The target is an intradiol ring-cleavage dioxygenase domain-containing protein from Pseudomonadota, a family whose enzymes open the aromatic rings of catechols. The sequence may be one domain of the full protein.

Target: MLSRRTLLAGAGLGLVSPLPVFAAGLVATPEQTEGPFYPAGFPADIDNDLVRVSGQAAQAMGQVLHLQGRVIDLSGGARGGAMIEIWQCDAQGIYDHPRQPGRDRRDEAFQGYGRMLVDAEGRYSFRTLKPVAYPGRTPHIHLKVATGDGRMLTSQFYVAGDPQNERDGVFRRAARSPGQRERVEMKLEPASGLEPGAVATTMDIVIA

The starting binder is an antibody Fv, a heavy and a light variable domain. Each chain is numbered sequentially from its first residue.

Starting design: VH: EVQLQESGTELVKPGASVKISCKASGYTSTDYYMHWVKQRPEQGLEWIGYIFPVNGETKYNEKFKVKATLTADQSSSTAYMQLNSLTSEDSAVYFCKRLDLLPNMMDYWGQGTTLTVSS VL: DIELTQSPSSLSASLGGKVTITCKASQDVHRYLGWYQHKPGKGPRLLIHYTSTLAPGIPSRFRGSGSGRDYSFSISNLEGGDIATYYCLQSFGPQTFGGGTKLEIK

Modelled complex:
């Protein structure tokens, strides 16, 4: 197996070493709590577009986020045919869940949950919202991935650079190393070419 | 409710091949994995492999890699397992098992196909 | 292949009692371990997946726990309908089953 490492320059000269010297394998996406709001029921029209609900004229309130990436194993091999779910609160911090306080005020144009099969190359994509904070939690998106050979991951993605991340106990338990931070922090880039005011991110999911 | 109906009991001679079918009903999605499991009295259960009908992807237990070939026909919601070069060691009950992944990981099993290999 | 050593191979217990079955893997299976119930004339039934998560419709008197290589499964308040053979299954590598535990109730 060829190691995946990037060597950095030595003393004062622009030395660049081949990647293979440092690679020992990928850092797995950390397991994280499901939390209390995993959906209790599933509408028949669930898809990967969370900002549009059948029967609602308006798009969901908030800033659109295009979230994509690949589901891969520790060696970087694609996990085609995996099923991925995400769930998150609406732009007001309200989940679509029976136990959510104030559920009657949620944005009915926000699907709150999305699901899709990844393709043969392990690719997934969701159209959702940039997550917002609610009391006790930094902005985050919940995810689950299940593979046909019975592996499962429950985790969460966070907005990179959000100052609340360092005060969120769930984030701190999951992101103890730089490698783990990289697996869970979404670096958001402008994506106005896709939609006015949207952001996008690429987040690979590494299943141990 | 998902139901899996396997082909009936098979009596075959050594050296022959057999193709066992597993037809799914009560659910029209192709977003599932079909697994196959061998059961012999006193030896318990052995996993043979799976097929993902959406793209034809297969994975096999190394013990069965030469013995078994898994295929599927999405239009008929039917998965197949072909067993080659049959010997008495292949006499067993063979189950198909459908694994639905999310939102709730569930499996559903067929009734079993009894294969008897005798001269 | 990852071997699962399941103990005991058979059990006898009384109605209303409790039993515990163990499953030891030859290597760390990262909690990708499930438990099945198998009765003669029926297909196996998933009870527990990912170490401790109950399958839909399975009562909470069935429990699973463990990590690494060491896993356990228990049934409390035993009922006559619990007479069966129970298997562990790992899905971290190519799937393998434990040797099974035959449960009888007096």
């Amino acid at each position: 197996m060829l190691s995946r490492r990037t060597l950095l320059a030595g003393a004062g000269l622009g030395l660049v070493s081949p990647l293979p010297v440092f690679a020992a394998g990928l850092v797995a996406t950390p397991e994280q709590t499901e939390g209390p709001f995993y959906p209790a029921g599933f509408p028949a029209d669930i898809d990967n577009d969370l900002v549009r609900v059948s029967g609602q004229a308006a798009q969901a309130m908030g800033q659109v986020l295009h979230l994509q990436g690949r589901v891969i194993d520790l060696s970087g091999g694609a996990r085609g045919g995996a099923m991925i779910e995400i769930w998150q609160c609406d732009a007001q911090g309200i989940y679509d869940h029976p136990r959510q306080p104030g559920r009657d005020r949620r944005d009915e144009a926000f699907q709150g949950y999305g699901r899709m099969l990844v393709d043969a190359e392990g690719r997934y994509s969701f159209r959702t919202l940039k997550p917002v904070a609610y009391p006790g939690r930094t902005p985050h998106i919940h995810l689950k991935v299940a593979t046909g050979d019975g592996r499962m991951l429950t985790s969460q993605f966070y907005v990179a650079g959000d100052p609340q991340n360092e005060r969120d106990g769930v984030f701190r338990r999951a992101a103890r190393s730089p490698g783990q931070r990289e697996r869970v922090e979404m670096k958001l880039e402008p994506a106005s070419g896709l939609e006015p005011g949207a952001v996008a991110t690429t987040m690979d999911i590494v299943i141990a | 409710e998902v139901q899996l109906q396997e082909s009936g009991t098979e009596l075959v001679k050594p050296g022959a091949s057999v193709k066992i079918s597993c037809k799914a009903s009560g659910y029209t999605s192709t977003d599932y994995y079909m697994h196959w499991v061998k059961q012999r009295p006193e030896q318990g259960l052995e996993w043979i492999g799976y097929i993902f009908p959406v793209n034809g992807e297969t994975k096999y237990n190394e013990k069965f890699k030469v013995k078994a070939t898994l295929t599927a026909d999405q239009s008929s919601s039917t998965a197949y397992m072909q067993l080659n070069s049959l010997t008495s060691e292949d006499s067993a009950v063979y189950f198909c098992k459908r694994l639905d992944l999310l939102p709730n990981m569930m499996d559903y099993w067929g009734q079993g196909t009894t294969l008897t290999v005798s001269s | 292949d990852i071997e699962l050593t399941q103990s005991p191979s058979s059990l006898s217990a009384s109605l209303g009692g409790k039993v515990t079955i163990t499953c030891k893997a030859s290597q760390d299976v990262h909690r990708y371990l499930g438990w099945y119930q198998h009765k003669p004339g029926k297909g196996p039934r998933l009870l527990i997946h990912y170490t401790s998560t109950l399958a839909p419709g399975i009562p909470s008197r069935f429990r699973g726990s463990g990590s690494g290589r060491d896993y356990s499964f228990s049934i409390s308040n035993l009922e006559g309908g619990d007479i069966a053979t129970y298997y562990c299954l790992q899905s971290f590598g190519p799937q393998t089953f434990g040797g099974g535990t035959k449960l009888e109730i007096k």

Antibody residues below always carry "heavy" or "light"; any residue without a chain name belongs to the target. Everything here was computed: the structures are models, and each effect on binding is a prediction drawn from them, not a measurement.

The site is a sheet edge with its neighboring loops. Strand residues G81 to M83, R115 to V118 and K144 to T154 form most of it, and E31, R79, G80, A120, G148 and D149 lie in loops. Several glycines leave backbone exposed, while E31, R79, R115, D149 and R151 supply charge. In the starting model, heavy Y33 and H35 bonded to the backbone of G81 and G148, heavy L101 and L102 lay over M83 and A146, and light S91 and F92 sat at G150 and R151.

The first variant was heavy D31E, in CDR-H1, and it was predicted to improve binding. The aspartate had only grazed M83 and L117; the glutamate packed against M83. The likely reason is length, since the mutation kept the negative charge and added one carbon of reach. Heavy E31 became part of the parent.

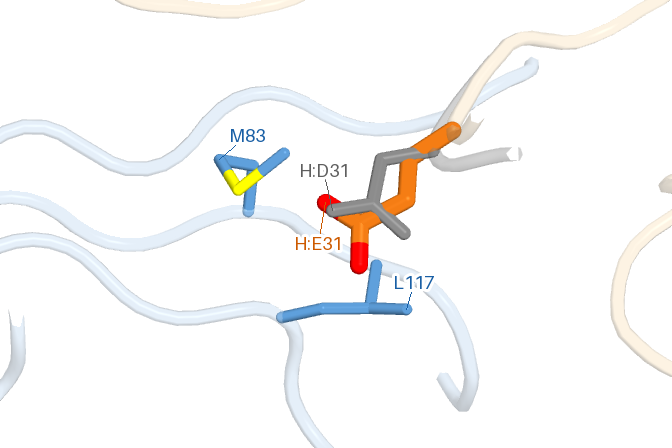
Heavy D31E with the old side chain in gray, the new one in orange, and target residues M83 and L117 in blue. Here and below, any dashes link polar atoms that lie close in one sampled model; the text follows the consensus of the predictions, so the two can differ.

Next came heavy Y33W, also in CDR-H1. This variant was predicted to impair binding severely. Heavy Y33 had hydrogen-bonded to the backbone of G81 and rested on G148. The tryptophan touched G81, T147 and G148, but the hydrogen bond was gone. More ring surface probably did not make up for the lost polar contact, or the bulk suited this glycine-lined spot poorly. The parent kept heavy Y33.

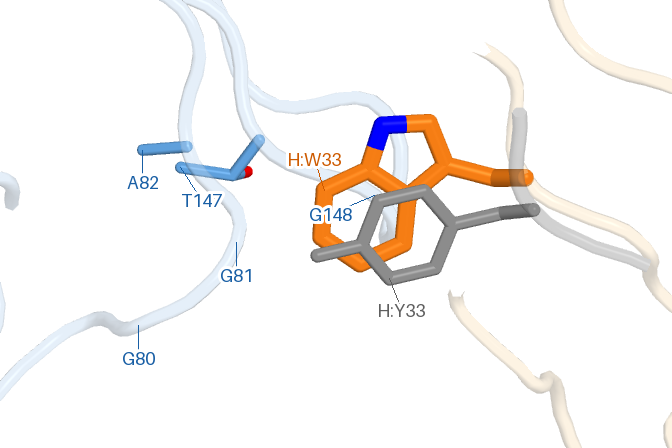
Heavy Y33W beside G80, G81, A82, T147 and G148.

Heavy M105T and light Q95Y were tried together, one in CDR-H3 and the other in CDR-L3, and the pair was predicted to be far worse for binding. In the parent, heavy M105 packed against A146, G150 and M152, and the side chain of light Q95 hydrogen-bonded to the backbone of D149. The model did not settle on a reliable pose for the variant, so its new contacts can't be read. Losing a long greasy side chain and an amide could each have hurt, and nothing here separates them. Both mutations were dropped.

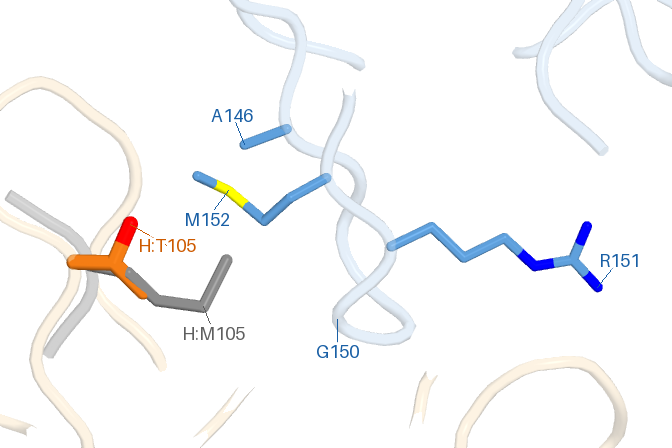
Heavy M105T, with A146, G150, R151 and M152 drawn.

With heavy E57Y, in CDR-H2, predicted binding was again strongly impaired. That is a surprisingly big effect for a residue that only brushed G80 in the parent. No dependable pose came out, so the contacts don't explain the size of the loss. One plausible factor is charge: the mutation removed an acid near a loop that carries R79. Heavy E57 stayed.

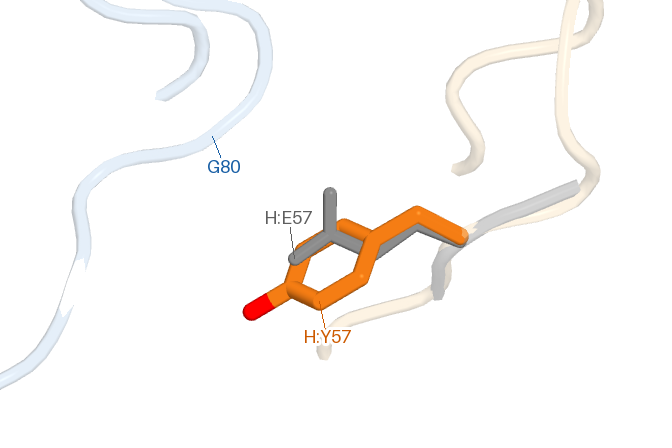
Heavy E57Y laid onto the earlier design's pose, near G80.

Heavy L102Y, in CDR-H3, was predicted to improve binding. Heavy L102 had packed on M83, I84, E85, K144 and A146. The tyrosine touched fewer residues, M83 and R115, but also hydrogen-bonded to R115. Nearby, heavy N104 gained a hydrogen bond to K144, while light S91 lost a backbone hydrogen bond to R151. A tyrosine offers both a ring and a hydroxyl, which probably suits a patch mixing methionine with arginine better than a purely greasy leucine. Heavy Y102 joined heavy E31 in the parent.

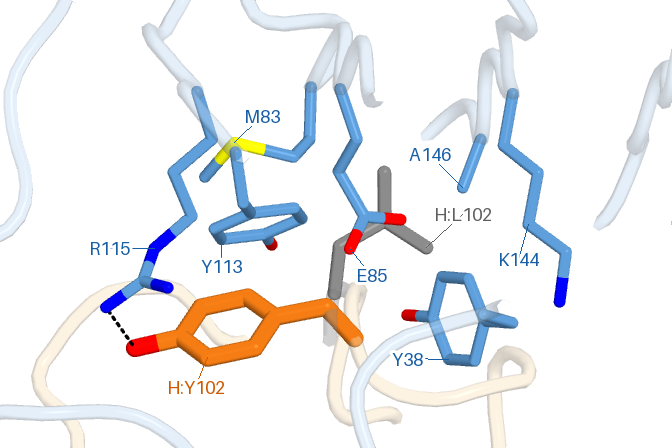
Heavy L102Y with Y38, M83, E85, Y113, R115, K144 and A146.

The next variant paired heavy Y33H in CDR-H1 with light Y32N in CDR-L1, and it too was predicted to improve binding. The antibody shifted on the target. Heavy H33 hydrogen-bonded to the backbone of G80, where the tyrosine had used G81, and packed on G81 and G148. Light N32 still touched R151 and added a hydrogen bond to the backbone of M152. Both new side chains are smaller but polar, which may fit a surface with so much open backbone. The two mutations were never tested apart, so the gain belongs to the pair. Both entered the parent.

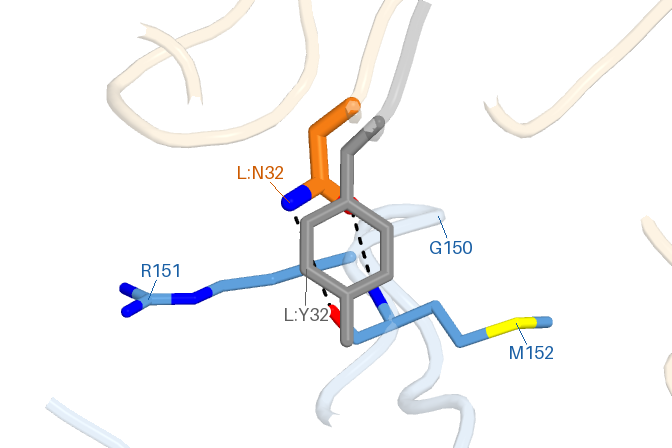
Light Y32N beside G150, R151 and M152, with the old binder laid onto the new pose.

Heavy N55Q and heavy Y102I, in CDR-H2 and CDR-H3, were then combined, and the variant was predicted to impair binding. Heavy Q55 still reached backbone, at G81 and V118 rather than A120. Heavy I102 kept only M83, whereas the parent's tyrosine had covered M83, R115, M116 and L117. Heavy H33 also lost its bond to G80, and heavy E57 its salt bridge with R79. The smaller, non-aromatic isoleucine is a reasonable suspect, though the glutamine can't be cleared. The parent was unchanged.

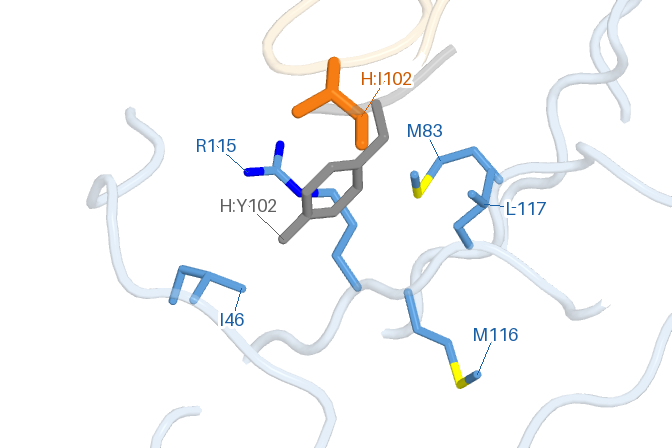
Heavy Y102I with I46, M83, R115, M116 and L117.

Light S91G, in CDR-L3, removed a single small side chain and was predicted to impair binding severely. The serine had hydrogen-bonded to the backbone of G150 and packed against it; the glycine merely skimmed D149, G150 and R151. Heavy E57 also lost its contacts with R79 and G80. With no side chain, glycine could not replace the serine's hydrogen bond, which probably accounts for part of the loss. Light S91 was retained.

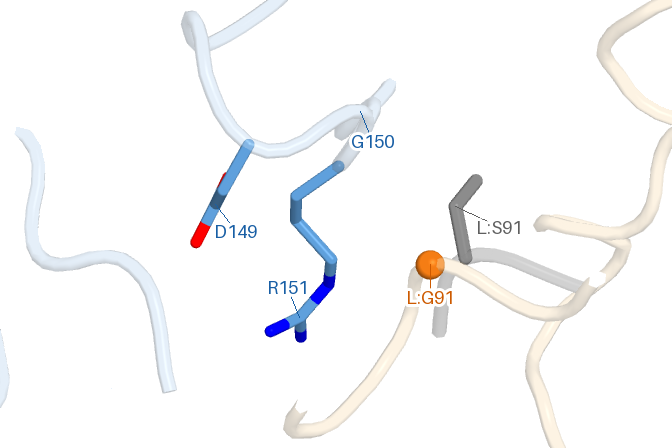
Light S91G at D149, G150 and R151.

One position along, light F92T was predicted to impair binding, less drastically. The residue's backbone hydrogen bond to R151 survived, since it does not depend on the side chain. The ring's packing on R151 did not, and heavy H33 lost its hydrogen bond to G80. Threonine is probably too small to cover the arginine as phenylalanine did. Light F92 remained in the parent.

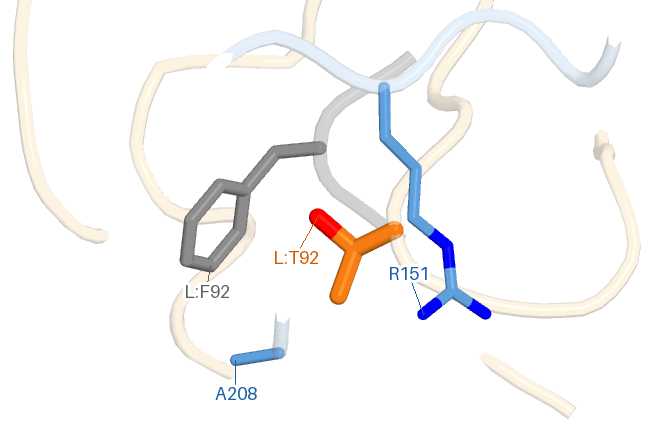
Light F92T with R151 and A208.

Light S91Y took the serine position to the other extreme of size, and binding was predicted to be impaired here as well. The tyrosine still packed on G150 but no longer made the hydrogen bond to its backbone. It has a hydroxyl too, so polarity alone isn't the issue; the bulk of the ring probably put that group in the wrong place. The parent kept its serine.

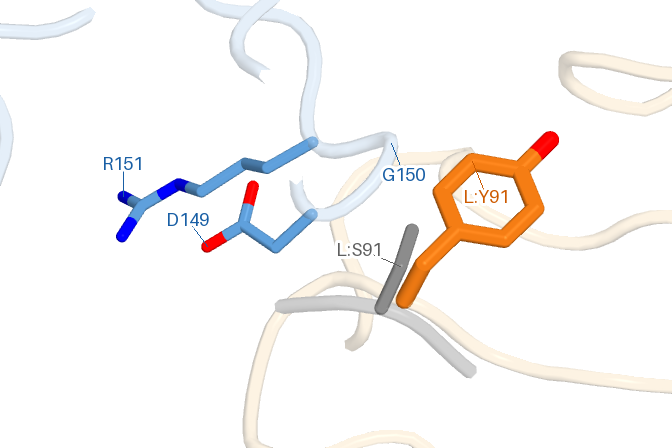
Light S91Y near D149, G150 and R151.

Light Y50K, in CDR-L2, looked attractive by contacts yet was predicted to impair binding. Light Y50 had packed on M152 and hydrogen-bonded to T154. The lysine formed a salt bridge with E31, bonded to the backbone of M152 and still packed there. Against that, the T154 bond went, and so did heavy H33's bond to G80 and heavy Y50's packing on G148. A new salt bridge may simply not have repaid those losses. Light Y50 stayed.

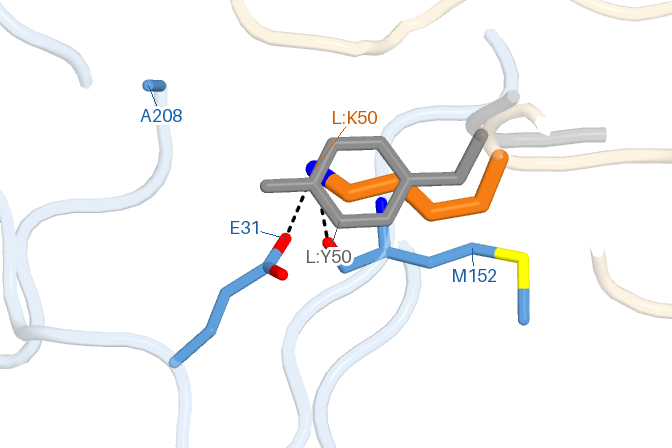
Light Y50K with E31, M152 and A208, the old binder laid onto the new pose.

Heavy F52D in CDR-H2 and light F92Y in CDR-L3 came as a pair, predicted to be far worse. Light Y92 kept both the packing and the backbone hydrogen bond at R151. Heavy D52, by contrast, had no steady contact where the phenylalanine had packed on G80 and G81. Swapping a ring for a small charged group is the likelier cause, but the pairing leaves that unproven. Neither mutation was carried forward.

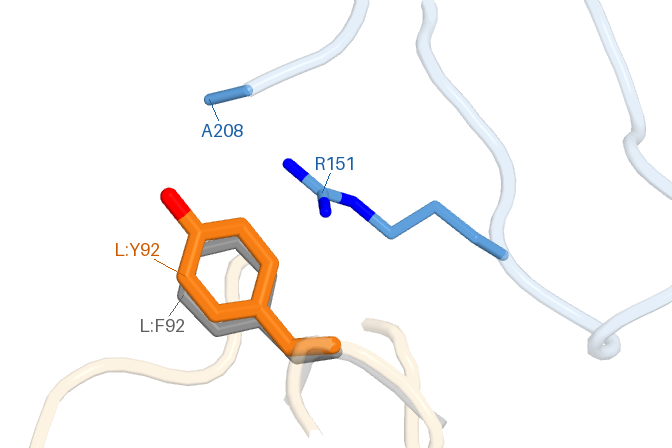
Light F92Y at R151 and A208.

Heavy F52L went in alongside heavy Y102R, and this variant was also predicted to impair binding severely. Heavy L52 only grazed G81. Heavy R102 gave up the tyrosine's packing and placed a positive charge close to R115, where repulsion is expected. The pose moved, and the hydrogen bonds from heavy H33 to G80 and heavy N55 to A120 disappeared. Either mutation could have contributed. The parent held.

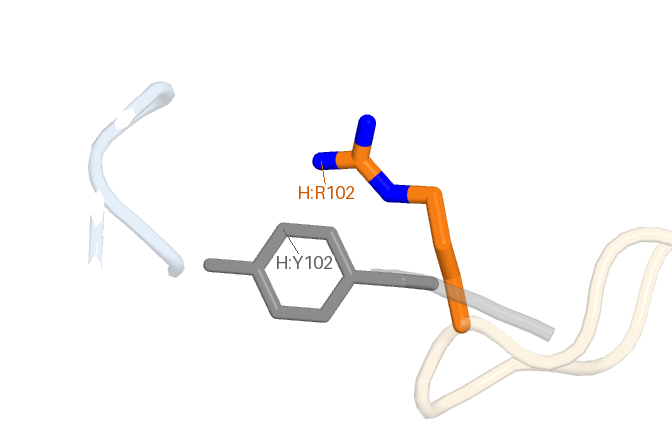
Heavy Y102R with the old binder laid onto the new pose; no target residue is close enough to be drawn.

Heavy E31S plus light S91T left predicted binding about the same. Heavy S31 barely met G81 and L117, where the glutamate had packed on L117. Light T91 preserved both the hydrogen bond to the backbone of G150 and the packing, as expected of a residue that keeps the hydroxyl and adds only a methyl. Heavy E57 lost its contacts with R79 and G80, so a small gain and a small loss may be hiding each other. The parent was not replaced.

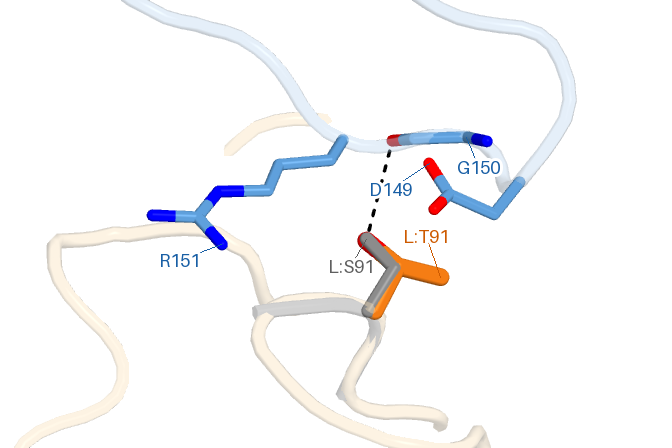
Light S91T with D149, G150 and R151.

Heavy K59H, in CDR-H2, also produced no clear change in predicted binding. The lysine had a salt bridge with D149 but sat close to the like charge of R79. The histidine lost the first and only lightly touched R79. Giving up an attraction and a repulsion together may roughly cancel. Heavy K59 was kept.

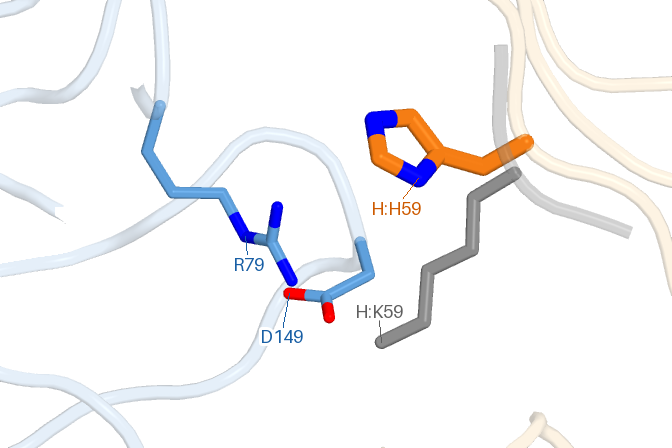
Heavy K59H between R79 and D149.

Heavy H33A and heavy P103V, in CDR-H1 and CDR-H3, were predicted to be far worse together. Heavy H33 had bonded to the backbone of G80 and packed on G81 and G148, and heavy P103 had made a backbone hydrogen bond to R115. No trustworthy pose emerged, so the new contacts are unknown. Alanine cannot make the histidine's side-chain hydrogen bond, a likely but unisolated cost. The parent stood.

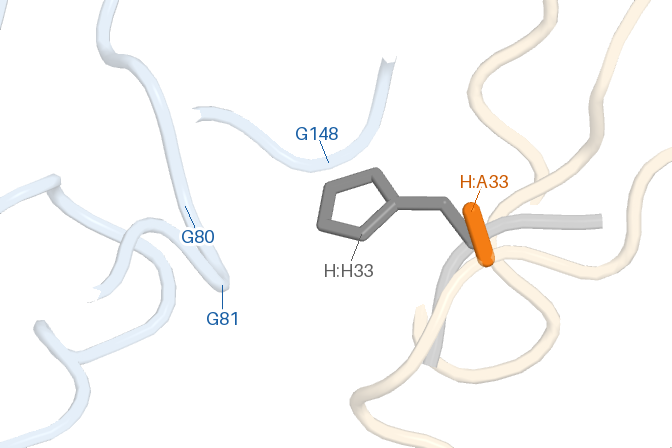
Heavy H33A with G80, G81 and G148.

Heavy L99F, in CDR-H3, was predicted to impair binding. The phenylalanine packed on G148 just as the leucine had, but heavy Y50 lost its own packing there and heavy E57 its contacts with R79 and G80. A bulkier ring may have crowded its neighbors. Heavy L99 remained.

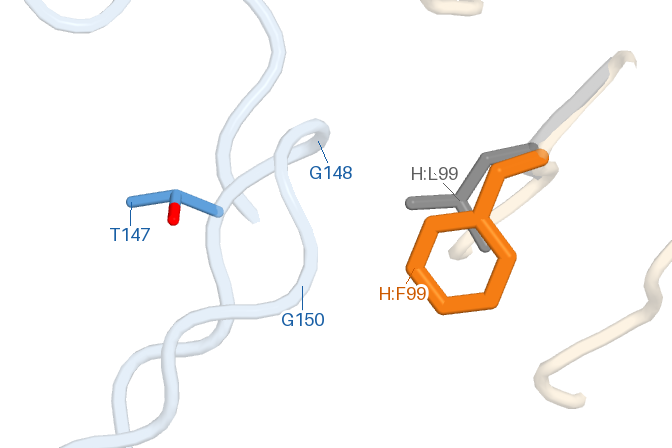
Heavy L99F beside T147, G148 and G150.

The overall best was therefore the parent carrying heavy D31E, heavy Y33H, heavy L102Y and light Y32N, with a large predicted improvement over the starting design.

Final design: VH: EVQLQESGTELVKPGASVKISCKASGYTSTEYHMHWVKQRPEQGLEWIGYIFPVNGETKYNEKFKVKATLTADQSSSTAYMQLNSLTSEDSAVYFCKRLDLYPNMMDYWGQGTTLTVSS VL: DIELTQSPSSLSASLGGKVTITCKASQDVHRNLGWYQHKPGKGPRLLIHYTSTLAPGIPSRFRGSGSGRDYSFSISNLEGGDIATYYCLQSFGPQTFGGGTKLEIK

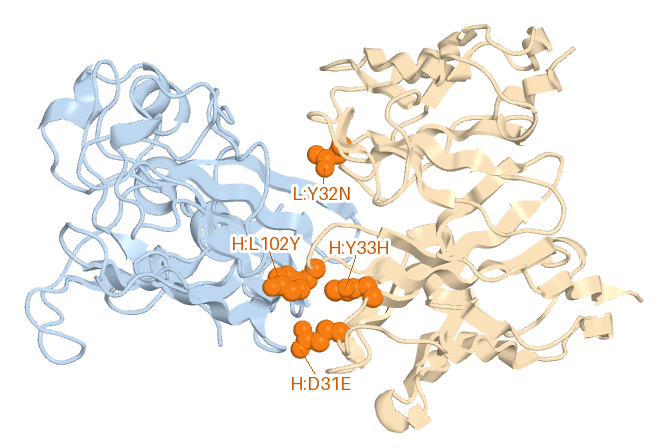
The whole final complex, target in pale blue and binder in pale orange, with the side chains that differ from the start as orange spheres.

What does this target want from a binder? The predictions favor small or medium polar side chains that reach exposed glycine backbone. Light 91 is the clearest case: serine beat both glycine and tyrosine, and threonine looked tolerable, though only in a pair. At heavy 33, a polar ring of modest size is favored; tryptophan did badly alone and alanine badly in a pair, while histidine's gain was shared with light N32.

The predictions also favor aromatic rings at certain spots. Tyrosine at heavy 102 suits M83 and R115, with arginine and isoleucine both looking poor in pairs. Phenylalanine at light 92 covers R151, and tyrosine kept those contacts. Phenylalanine at heavy 52 lies over G80 and G81, and both replacements sat in much weaker pairs. Light Y50 was preferred to lysine, even with a salt bridge to E31 on offer. Bigger is not always better, though, as leucine at heavy 99 was favored over phenylalanine.

For charge, keep the acid at heavy 57 near R79 and avoid placing positive charge against R115. Heavy 31 favors glutamate over aspartate, but serine's neutral result in a pair suggests a modest role, and heavy 59 seems forgiving. Heavy M105, heavy P103 and light Q95 are best left alone until each is tested singly.